# Fitting a minibinder to the loops of a DUF4280 protein

A phenylalanine stands out among the loops that form this binding site on a DUF4280 domain-containing protein from Flavobacteriales. Facing it is a helical minibinder of 94 residues.

Target: MPQKITDTAQLSCNQGTTPSNLSVTSQNFSTAEGKYIATEQDKQANTNIKPFGQCKLKPTSGGYLPCIPAPTVWQKTTEKDTINNYKILTEDSFCMCGTGGKIEVADKGHGEKHEIKQ

Starting binder: HLLSKLKKLLQNLKQLLQQAENNSDDDDTFKDIIKLIKKIIKTAKKVSKKTTKKLKKIKKDLKIIKKTFKKNRKKSVKLIRKIIKIVRIIIRKA

Co-folded model of the target and the binder:
Amino acid sequence: MPQKITDTAQLSCNQGTTPSNLSVTSQNFSTAEGKYIATEQDKQANTNIKPFGQCKLKPTSGGYLPCIPAPTVWQKTTEKDTINNYKILTEDSFCMCGTGGKIEVADKGHGEKHEIKQ
Amino acid sequence: HLLSKLKKLLQNLKQLLQQAENNSDDDDTFKDIIKLIKKIIKTAKKVSKKTTKKLKKIKKDLKIIKKTFKKNRKKSVKLIRKIIKIVRIIIRKA
């Protein structure tokens, strides 16, 4: 069963050169191991989803242009569990970038087991 | 501003209570509830000075919750429901 993810979860983009850390701002009261649990509202560029270094879909003669995240909606969120009516992000959650990359969870940000009850 | 903050804190408390009822083995949820009740007490004190007796009742129930949530979650849930009722009254009279 996929685990919930928190603030400081490591995200990666399949077209990015480096991972980045998720920042949770959608709520500040529900935690796992003292870190705020992420919701589907944690999708704002640069606030929640930070650049992934350079973007391989934007080549130049000397490399790649910087990542400018354009996240869409989070997918594979929880079916029933919510925080303030927002669905919760899990290790299986992903979000497409408008440029064309796929943003996934590389590390959940905590070591505790928070199984989703279905 | 303060009243709207108190209303939001109460809604968050109701959310955490529902999580506690659904996931009985989650100590983090009860720890979050305890933190939130402390914020509610602090905010409610600022909303109205005529809340002293009600806040004493909330503080008493909070002390019991802190001692019992690992061993008697059912009792803790009942006390959290009592606190929610008291906070609703505070909001209504403000």

Every structure and every verdict on binding here comes from computation rather than measurement.

At the start, Asn12, Gln15 and Leu16 on the binder's first helix gather around target Phe29, while binder Gln19 hydrogen-bonds to target Ser30. On the second helix, Asp28 and Asp32 meet the target stretch from Ser30 to Glu33. Each variant changes only the binder and is compared with the reference, the best design so far.

## Variant 1

Q: Can aspartate 28 to alanine be regarded as beneficial for engaging the target?

A: No, it is predicted to be very detrimental. Binder Asp28 rests against target Ala32 and hydrogen-bonds to the backbone of target Glu33. Alanine's methyl group cannot make that bond, which may be why no convincing complex emerges.

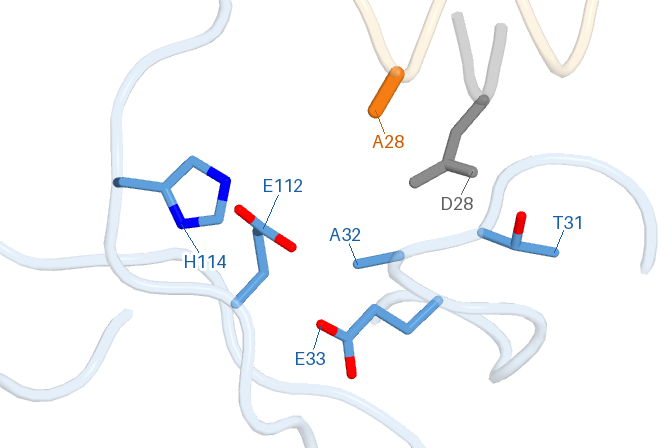
Aspartate 28 to alanine, with the old side chain gray, the new one orange and target residues, including Thr31, Ala32 and Glu33, blue. Each close-up shows one of several predicted models, with close polar atoms joined by dashes; the discussion ignores those that don't recur across predictions.

## Variant 2

Q: Would asparagine 23 to leucine, aspartate 28 to glutamate and aspartate 32 to serine help or hurt the predicted interaction?

A: Hurt, badly, leaving the binder's placement uncertain. Binder Asn23 has no lasting contact, but both aspartates hydrogen-bond to the target loop. Glutamate may reach too far and serine not far enough, though their effects cannot be separated.

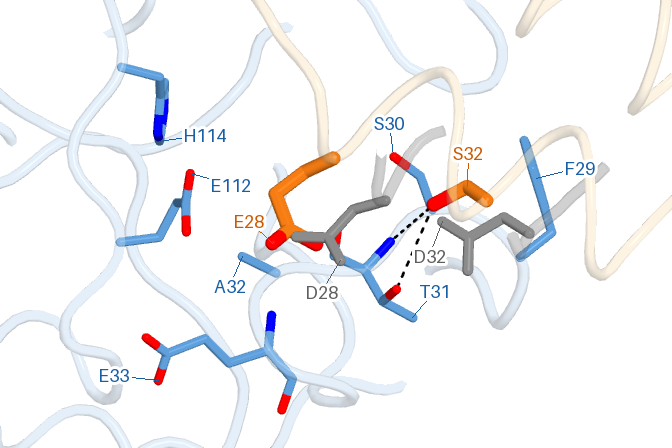
Aspartate 28 to glutamate and aspartate 32 to serine, beside target Phe29 through Glu33.

## Variant 3

Q: Is the aspartate 32 to tryptophan variant predicted to bind less well than the reference?

A: Yes, far less well. Binder Asp32 lies against target Ser30 and Thr31, hydrogen-bonding to both the backbone and side chain of the latter. A bulky indole cannot accept those bonds, a plausible reason why no reliable arrangement is found.

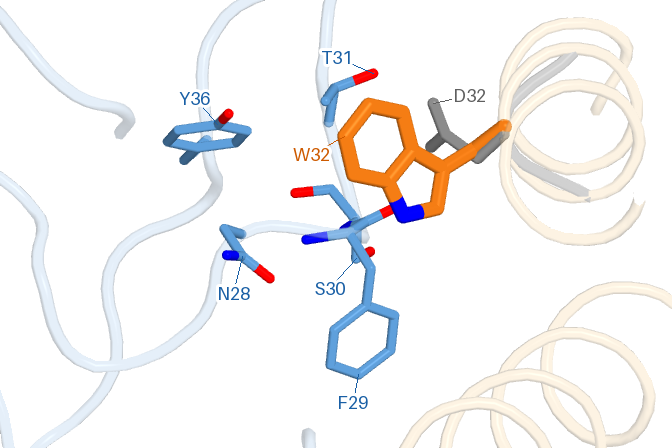
Aspartate 32 to tryptophan, laid onto the earlier pose near target Phe29, Ser30 and Thr31.

## Variant 4

Q: Can glutamine 19 to arginine, lysine 38 to arginine and threonine 51 to alanine be considered beneficial?

A: Yes, predicted binding improves, and all three enter the reference. Binder Arg19 keeps the hydrogen bond to target Ser30 and adds a salt bridge to target Asp81, despite the nearby positive charge of target Lys4. Binder positions 38, in helix 2, and 51, in a loop, make no regular contact. The bridge is the likeliest explanation, though this variant does not isolate it.

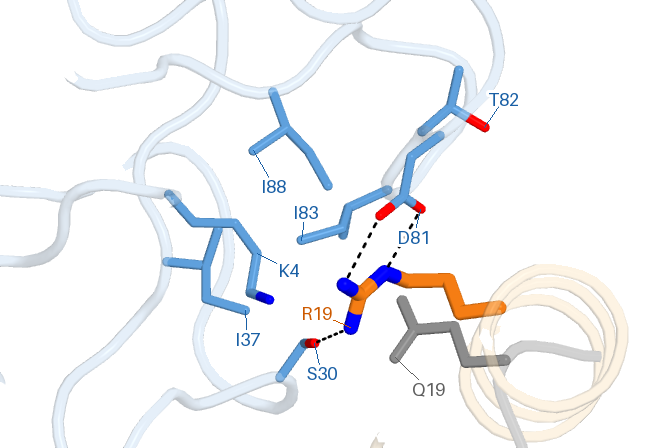
Glutamine 19 to arginine, among target Lys4, Ser30, Asp81 and Ile83.

## Variant 5

Q: Would leucine 16 to phenylalanine, arginine 19 to alanine and aspartate 32 to leucine help or hurt?

A: Hurt, severely, with no dependable complex predicted. The binder gives up the side chains that bond to target Ser30, Thr31 and Asp81, while a larger ring replaces the leucine nestled against target Phe29 and Ser30. Any of these could contribute.

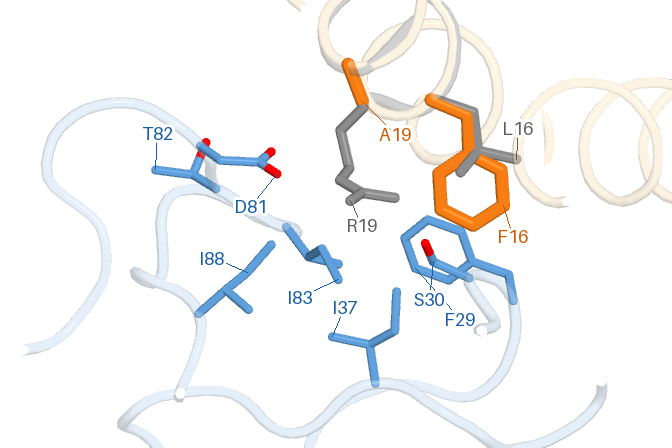
Arginine 19 to alanine and leucine 16 to phenylalanine, overlaid on the earlier pose near target Phe29, Ser30 and Asp81.

## Variant 6

Q: Is the leucine 36 to glutamine variant expected to bind less well than the reference?

A: Yes, far less well. Leu36, in binder helix 2, has no persistent target contact, yet the variant cannot be placed with confidence. The contacts do not explain this.

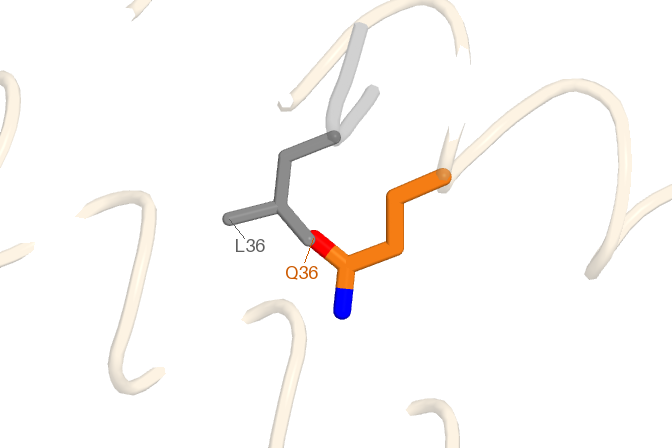
Leucine 36 to glutamine on the earlier pose, with no target residue close enough to draw.

## Variant 7

Q: Can asparagine 12 to arginine with aspartate 32 to threonine be regarded as beneficial?

A: No, the pair is strongly detrimental in the prediction, and the docking becomes unclear. Arginine brings length and charge beside target Phe29, while threonine removes the carboxylate that bonds to target Thr31. Either could be responsible.

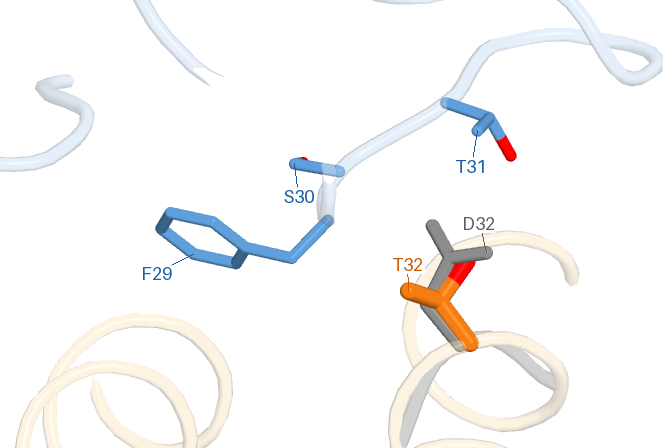
Aspartate 32 to threonine, superimposed on the earlier pose beside target Phe29, Ser30 and Thr31.

## Variant 8

Q: Would leucine 9 to glutamine with arginine 38 to lysine help or hurt?

A: Neither, really: predicted binding is about the same, so the reference stays. Binder positions 9, in helix 1, and 38 have no stable target contact before or after, which fits the outcome.

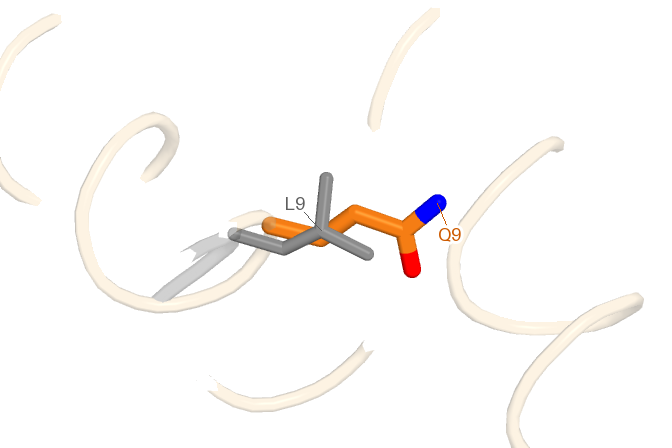
Leucine 9 to glutamine, with no target residue near enough to show.

## Variant 9

Q: With asparagine 23 to tyrosine and leucine 62 to arginine, does the design bind less well?

A: No, it is predicted to bind better, and both changes are kept. In binder helix 1, Asn23's hydrogen bond to target Asp81, present in the reference, gives way to a tyrosine lying against target Lys80 and Asp81. Binder Gln15 also gains contact with target Ile83 and a hydrogen bond to target Asn84. Position 62, in helix 3, does not engage the target, so the broad aromatic ring is the probable, though unproven, source of the gain.

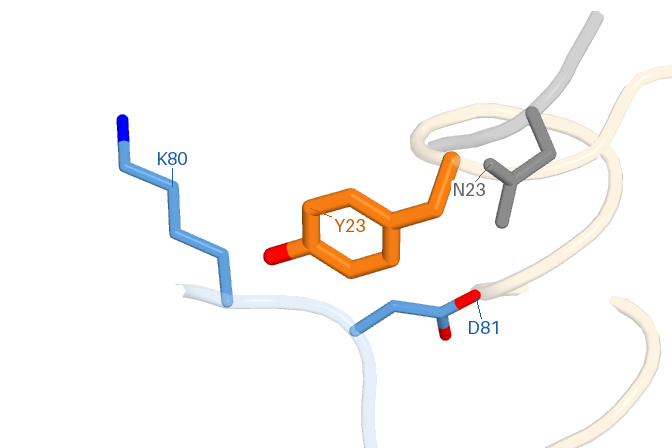
Asparagine 23 to tyrosine, beside target Lys80 and Asp81.

## Variant 10

Q: Can serine 4 to leucine with leucine 9 to glutamine be counted as beneficial?

A: No, modelled binding weakens. Neither helix 1 position holds the target, yet binder Arg19 loses contact with target Ile83, and binder Tyr23 with target Lys80. The helix may shift subtly. Variant 8 tolerates Gln9, which casts suspicion on Leu4, but the backgrounds differ.

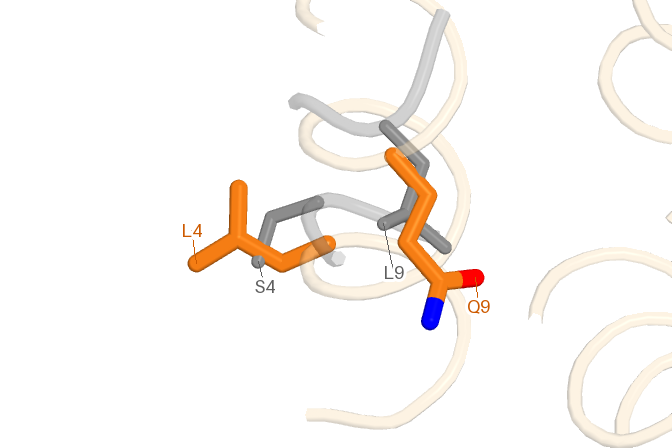
Serine 4 to leucine and leucine 9 to glutamine, with no target residue within drawing range.

## Variant 11

Q: Would asparagine 12 to leucine with arginine 19 to asparagine help or hurt predicted binding?

A: Hurt, greatly. Binder Leu12 still meets target Phe29. Binder Asn19 touches target Asp81 and bonds to the backbone of target Thr82, but the salt bridge and the bond to target Ser30 disappear. Binder Gln15 also trades target Phe29 and Ile83 for bonds to target Thr82 and Asn85. The new hydrogen bonds apparently fail to compensate.

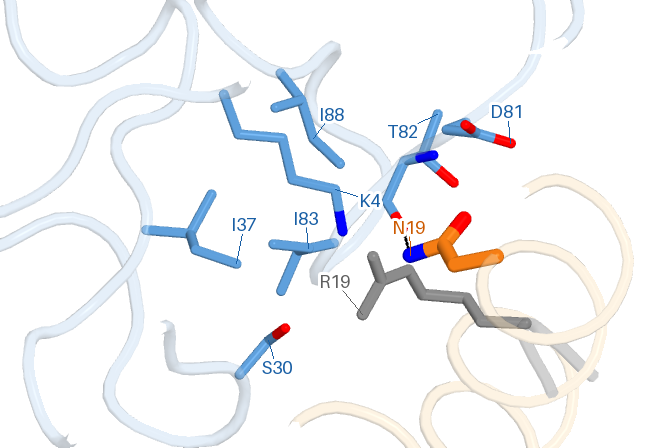
Arginine 19 to asparagine, near target Ser30, Asp81 and Thr82.

## Variant 12

Q: With lysine 5 to leucine, asparagine 12 to leucine and tyrosine 23 to asparagine, is predicted binding weaker?

A: Yes, much weaker, and the complex is poorly defined. Binder Lys5 has no steady partner on the target. Losing the ring against target Lys80 and Asp81 may matter, as may altering a neighbor of target Phe29.

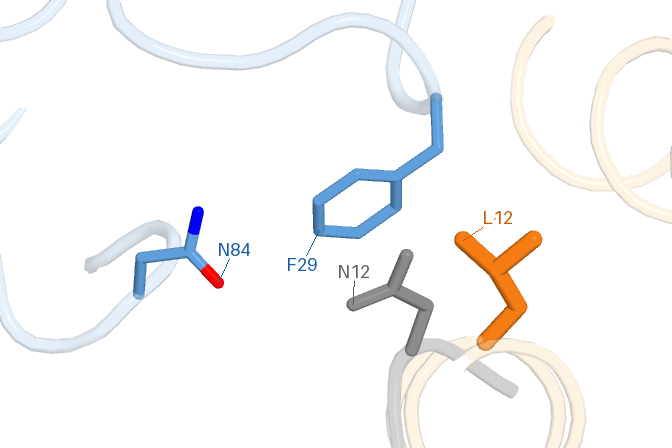
Asparagine 12 to leucine, laid onto the earlier pose near target Phe29 and Asn84.

## Variant 13

Q: Can aspartate 32 to leucine, on its own, be regarded as beneficial?

A: No, it is computed to be highly detrimental, with no trustworthy placement. Leucine roughly matches aspartate's branched shape but cannot hydrogen-bond to target Thr31, suggesting that filling the space is not enough.

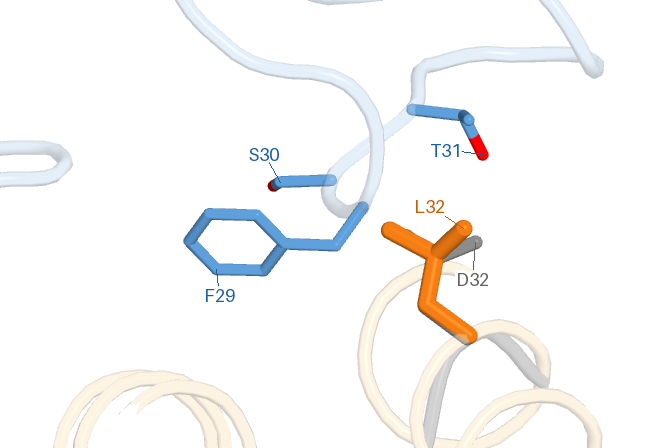
Aspartate 32 to leucine, overlaid on the earlier pose by target Phe29, Ser30 and Thr31.

## Variant 14

Q: Would aspartate 28 to asparagine help or hurt the modelled interaction?

A: Hurt. Binder Asn28 only grazes target Thr31, Ala32 and Glu33, without aspartate's backbone hydrogen bond. The two side chains are similar in size, so the charged carboxylate, a stronger hydrogen-bond acceptor, seems to be what suits this loop.

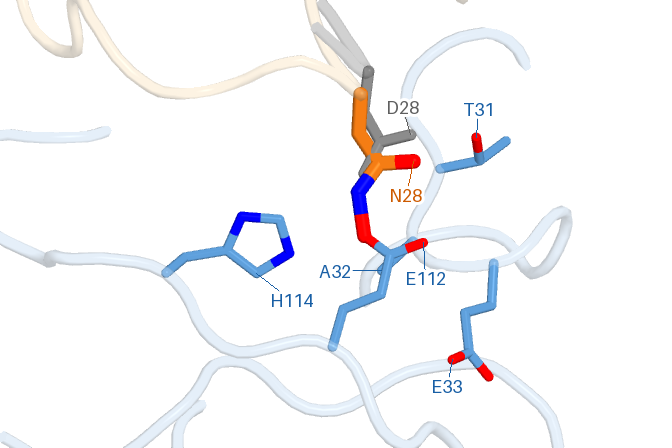
Aspartate 28 to asparagine, beside target Thr31, Ala32 and Glu33.

## Variant 15

Q: Does the variant with lysine 5 to leucine, asparagine 12 to leucine and arginine 19 to asparagine bind less well?

A: Yes, far less well by prediction, and its position on the target is unresolved. It repeats the changes of variant 11 and adds one outside the interface. Losing the salt bridge to target Asp81 is again a plausible contributor.

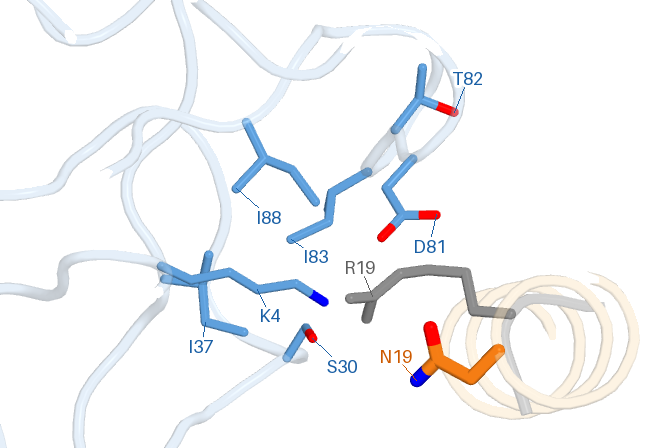
Arginine 19 to asparagine, with target Lys4, Ser30 and Asp81.

## Variant 16

Q: Can aspartate 32 to histidine be considered beneficial?

A: No, predicted binding falls sharply, and no clear bound arrangement remains. Histidine can form hydrogen bonds, but its larger, mostly neutral ring probably cannot reproduce the carboxylate's fit against target Thr31.

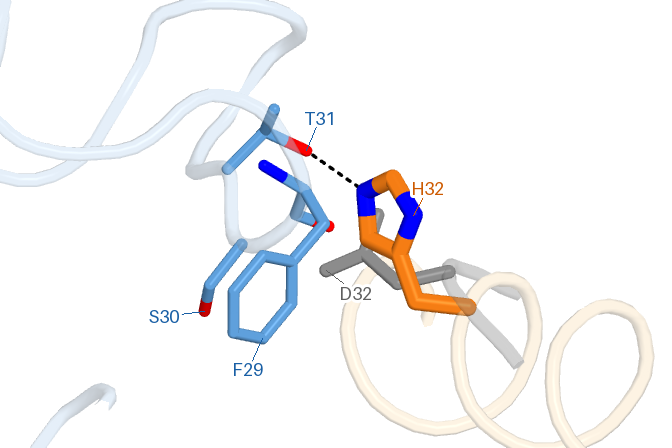
Aspartate 32 to histidine, near target Phe29, Ser30 and Thr31.

## Variant 17

Q: Would arginine 19 to asparagine alone help or hurt?

A: Hurt, by a wide predicted margin. Binder Asn19 bonds to the backbone of target Thr82 but gives up arginine's contacts with target Ser30, Asp81 and Ile83. Binder Tyr23 also leaves target Lys80. This change is thus enough for a large loss without its companions from variants 11 and 15, probably because asparagine lacks both reach and charge.

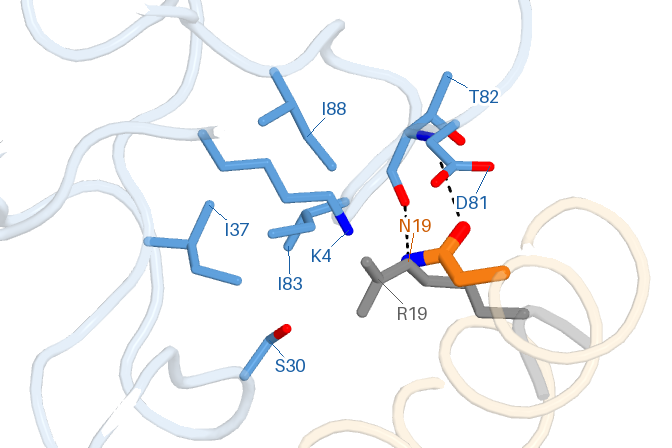
Arginine 19 to asparagine, among target Ser30, Asp81, Thr82 and Ile83.

## Variant 18

Q: Made on the current reference, does leucine 36 to glutamine weaken binding?

A: No, the variant is predicted to bind better and becomes the reference. Binder Gln36 merely brushes target Phe29, while binder Gln15 loses its contact with target Ile83 and a hydrogen bond to target Asn84, so the contacts offer little explanation. The same change does great harm in variant 6, before binder Tyr23 and Arg62 are present, so its effect appears to depend on context.

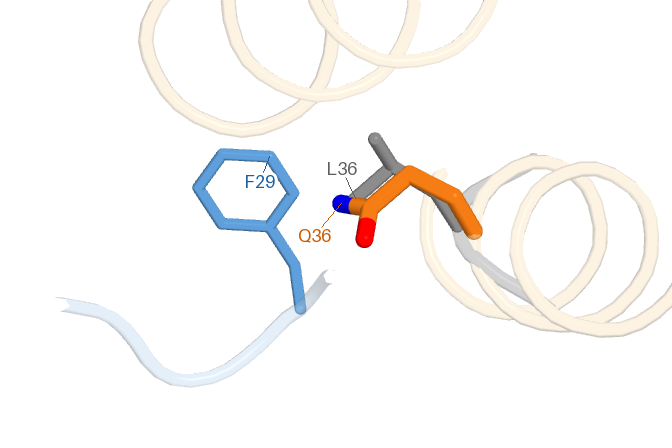
Leucine 36 to glutamine, near target Phe29.

## Variant 19

Q: Can arginine 19 to glutamine be regarded as beneficial?

A: No, it is predicted to be very detrimental. Glutamine keeps the hydrogen bond to target Ser30 but loses the salt bridge to target Asp81 and the contact with target Ile83. This reversal isolates position 19 and supports arginine as the main contributor in variant 4.

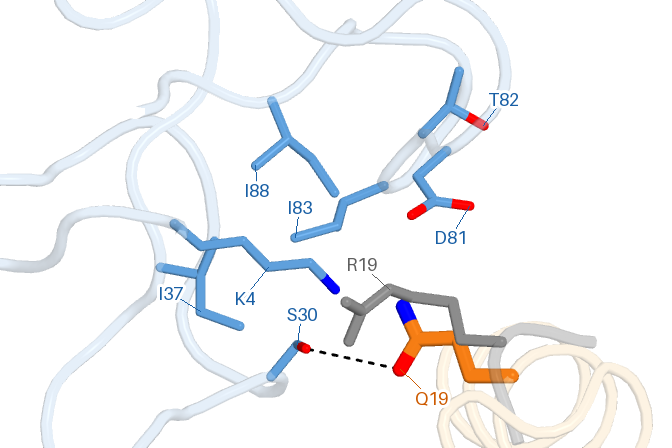
Arginine 19 to glutamine, beside target Ser30, Asp81 and Ile83.

## The final design

Variant 18 is the best overall, with a confidently modelled interface and far better predicted binding than the start. It carries glutamine 19 to arginine, asparagine 23 to tyrosine, leucine 36 to glutamine, lysine 38 to arginine, threonine 51 to alanine and leucine 62 to arginine.

Final binder: HLLSKLKKLLQNLKQLLQRAENYSDDDDTFKDIIKQIRKIIKTAKKVSKKATKKLKKIKKDRKIIKKTFKKNRKKSVKLIRKIIKIVRIIIRKA

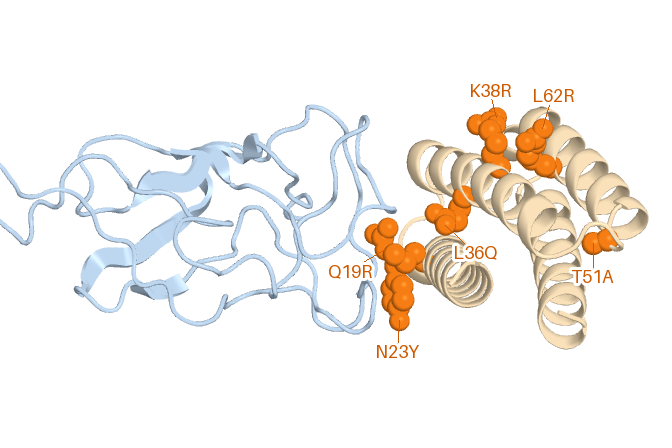
The final complex, with the target pale blue, the binder pale orange and side chains that differ from the start as orange spheres.

## What this target wants

The predictions favor aspartates at binder positions 28 and 32, where short carboxylates accept hydrogen bonds from target Glu33's backbone and target Thr31, respectively. Every variant replacing either fares worse, even with a close chemical relative.

At binder position 19 they favor arginine, long and positive enough to link target Ser30, Asp81 and Ile83. Tyrosine at 23 appears to suit target Lys80 and Asp81, although it is never tested alone. Binder Asn12, Gln15 and Leu16 surround target Phe29 and are reasonable to keep, but 12 and 16 are only changed alongside other positions, and 15 is never varied.

The predictions argue against bulky, hydrophobic or neutral substitutes for the aspartates, and against shorter, uncharged side chains at 19. Glutamine at 36 is favored only in the later background, so even a position with little target contact needs checking in each new design.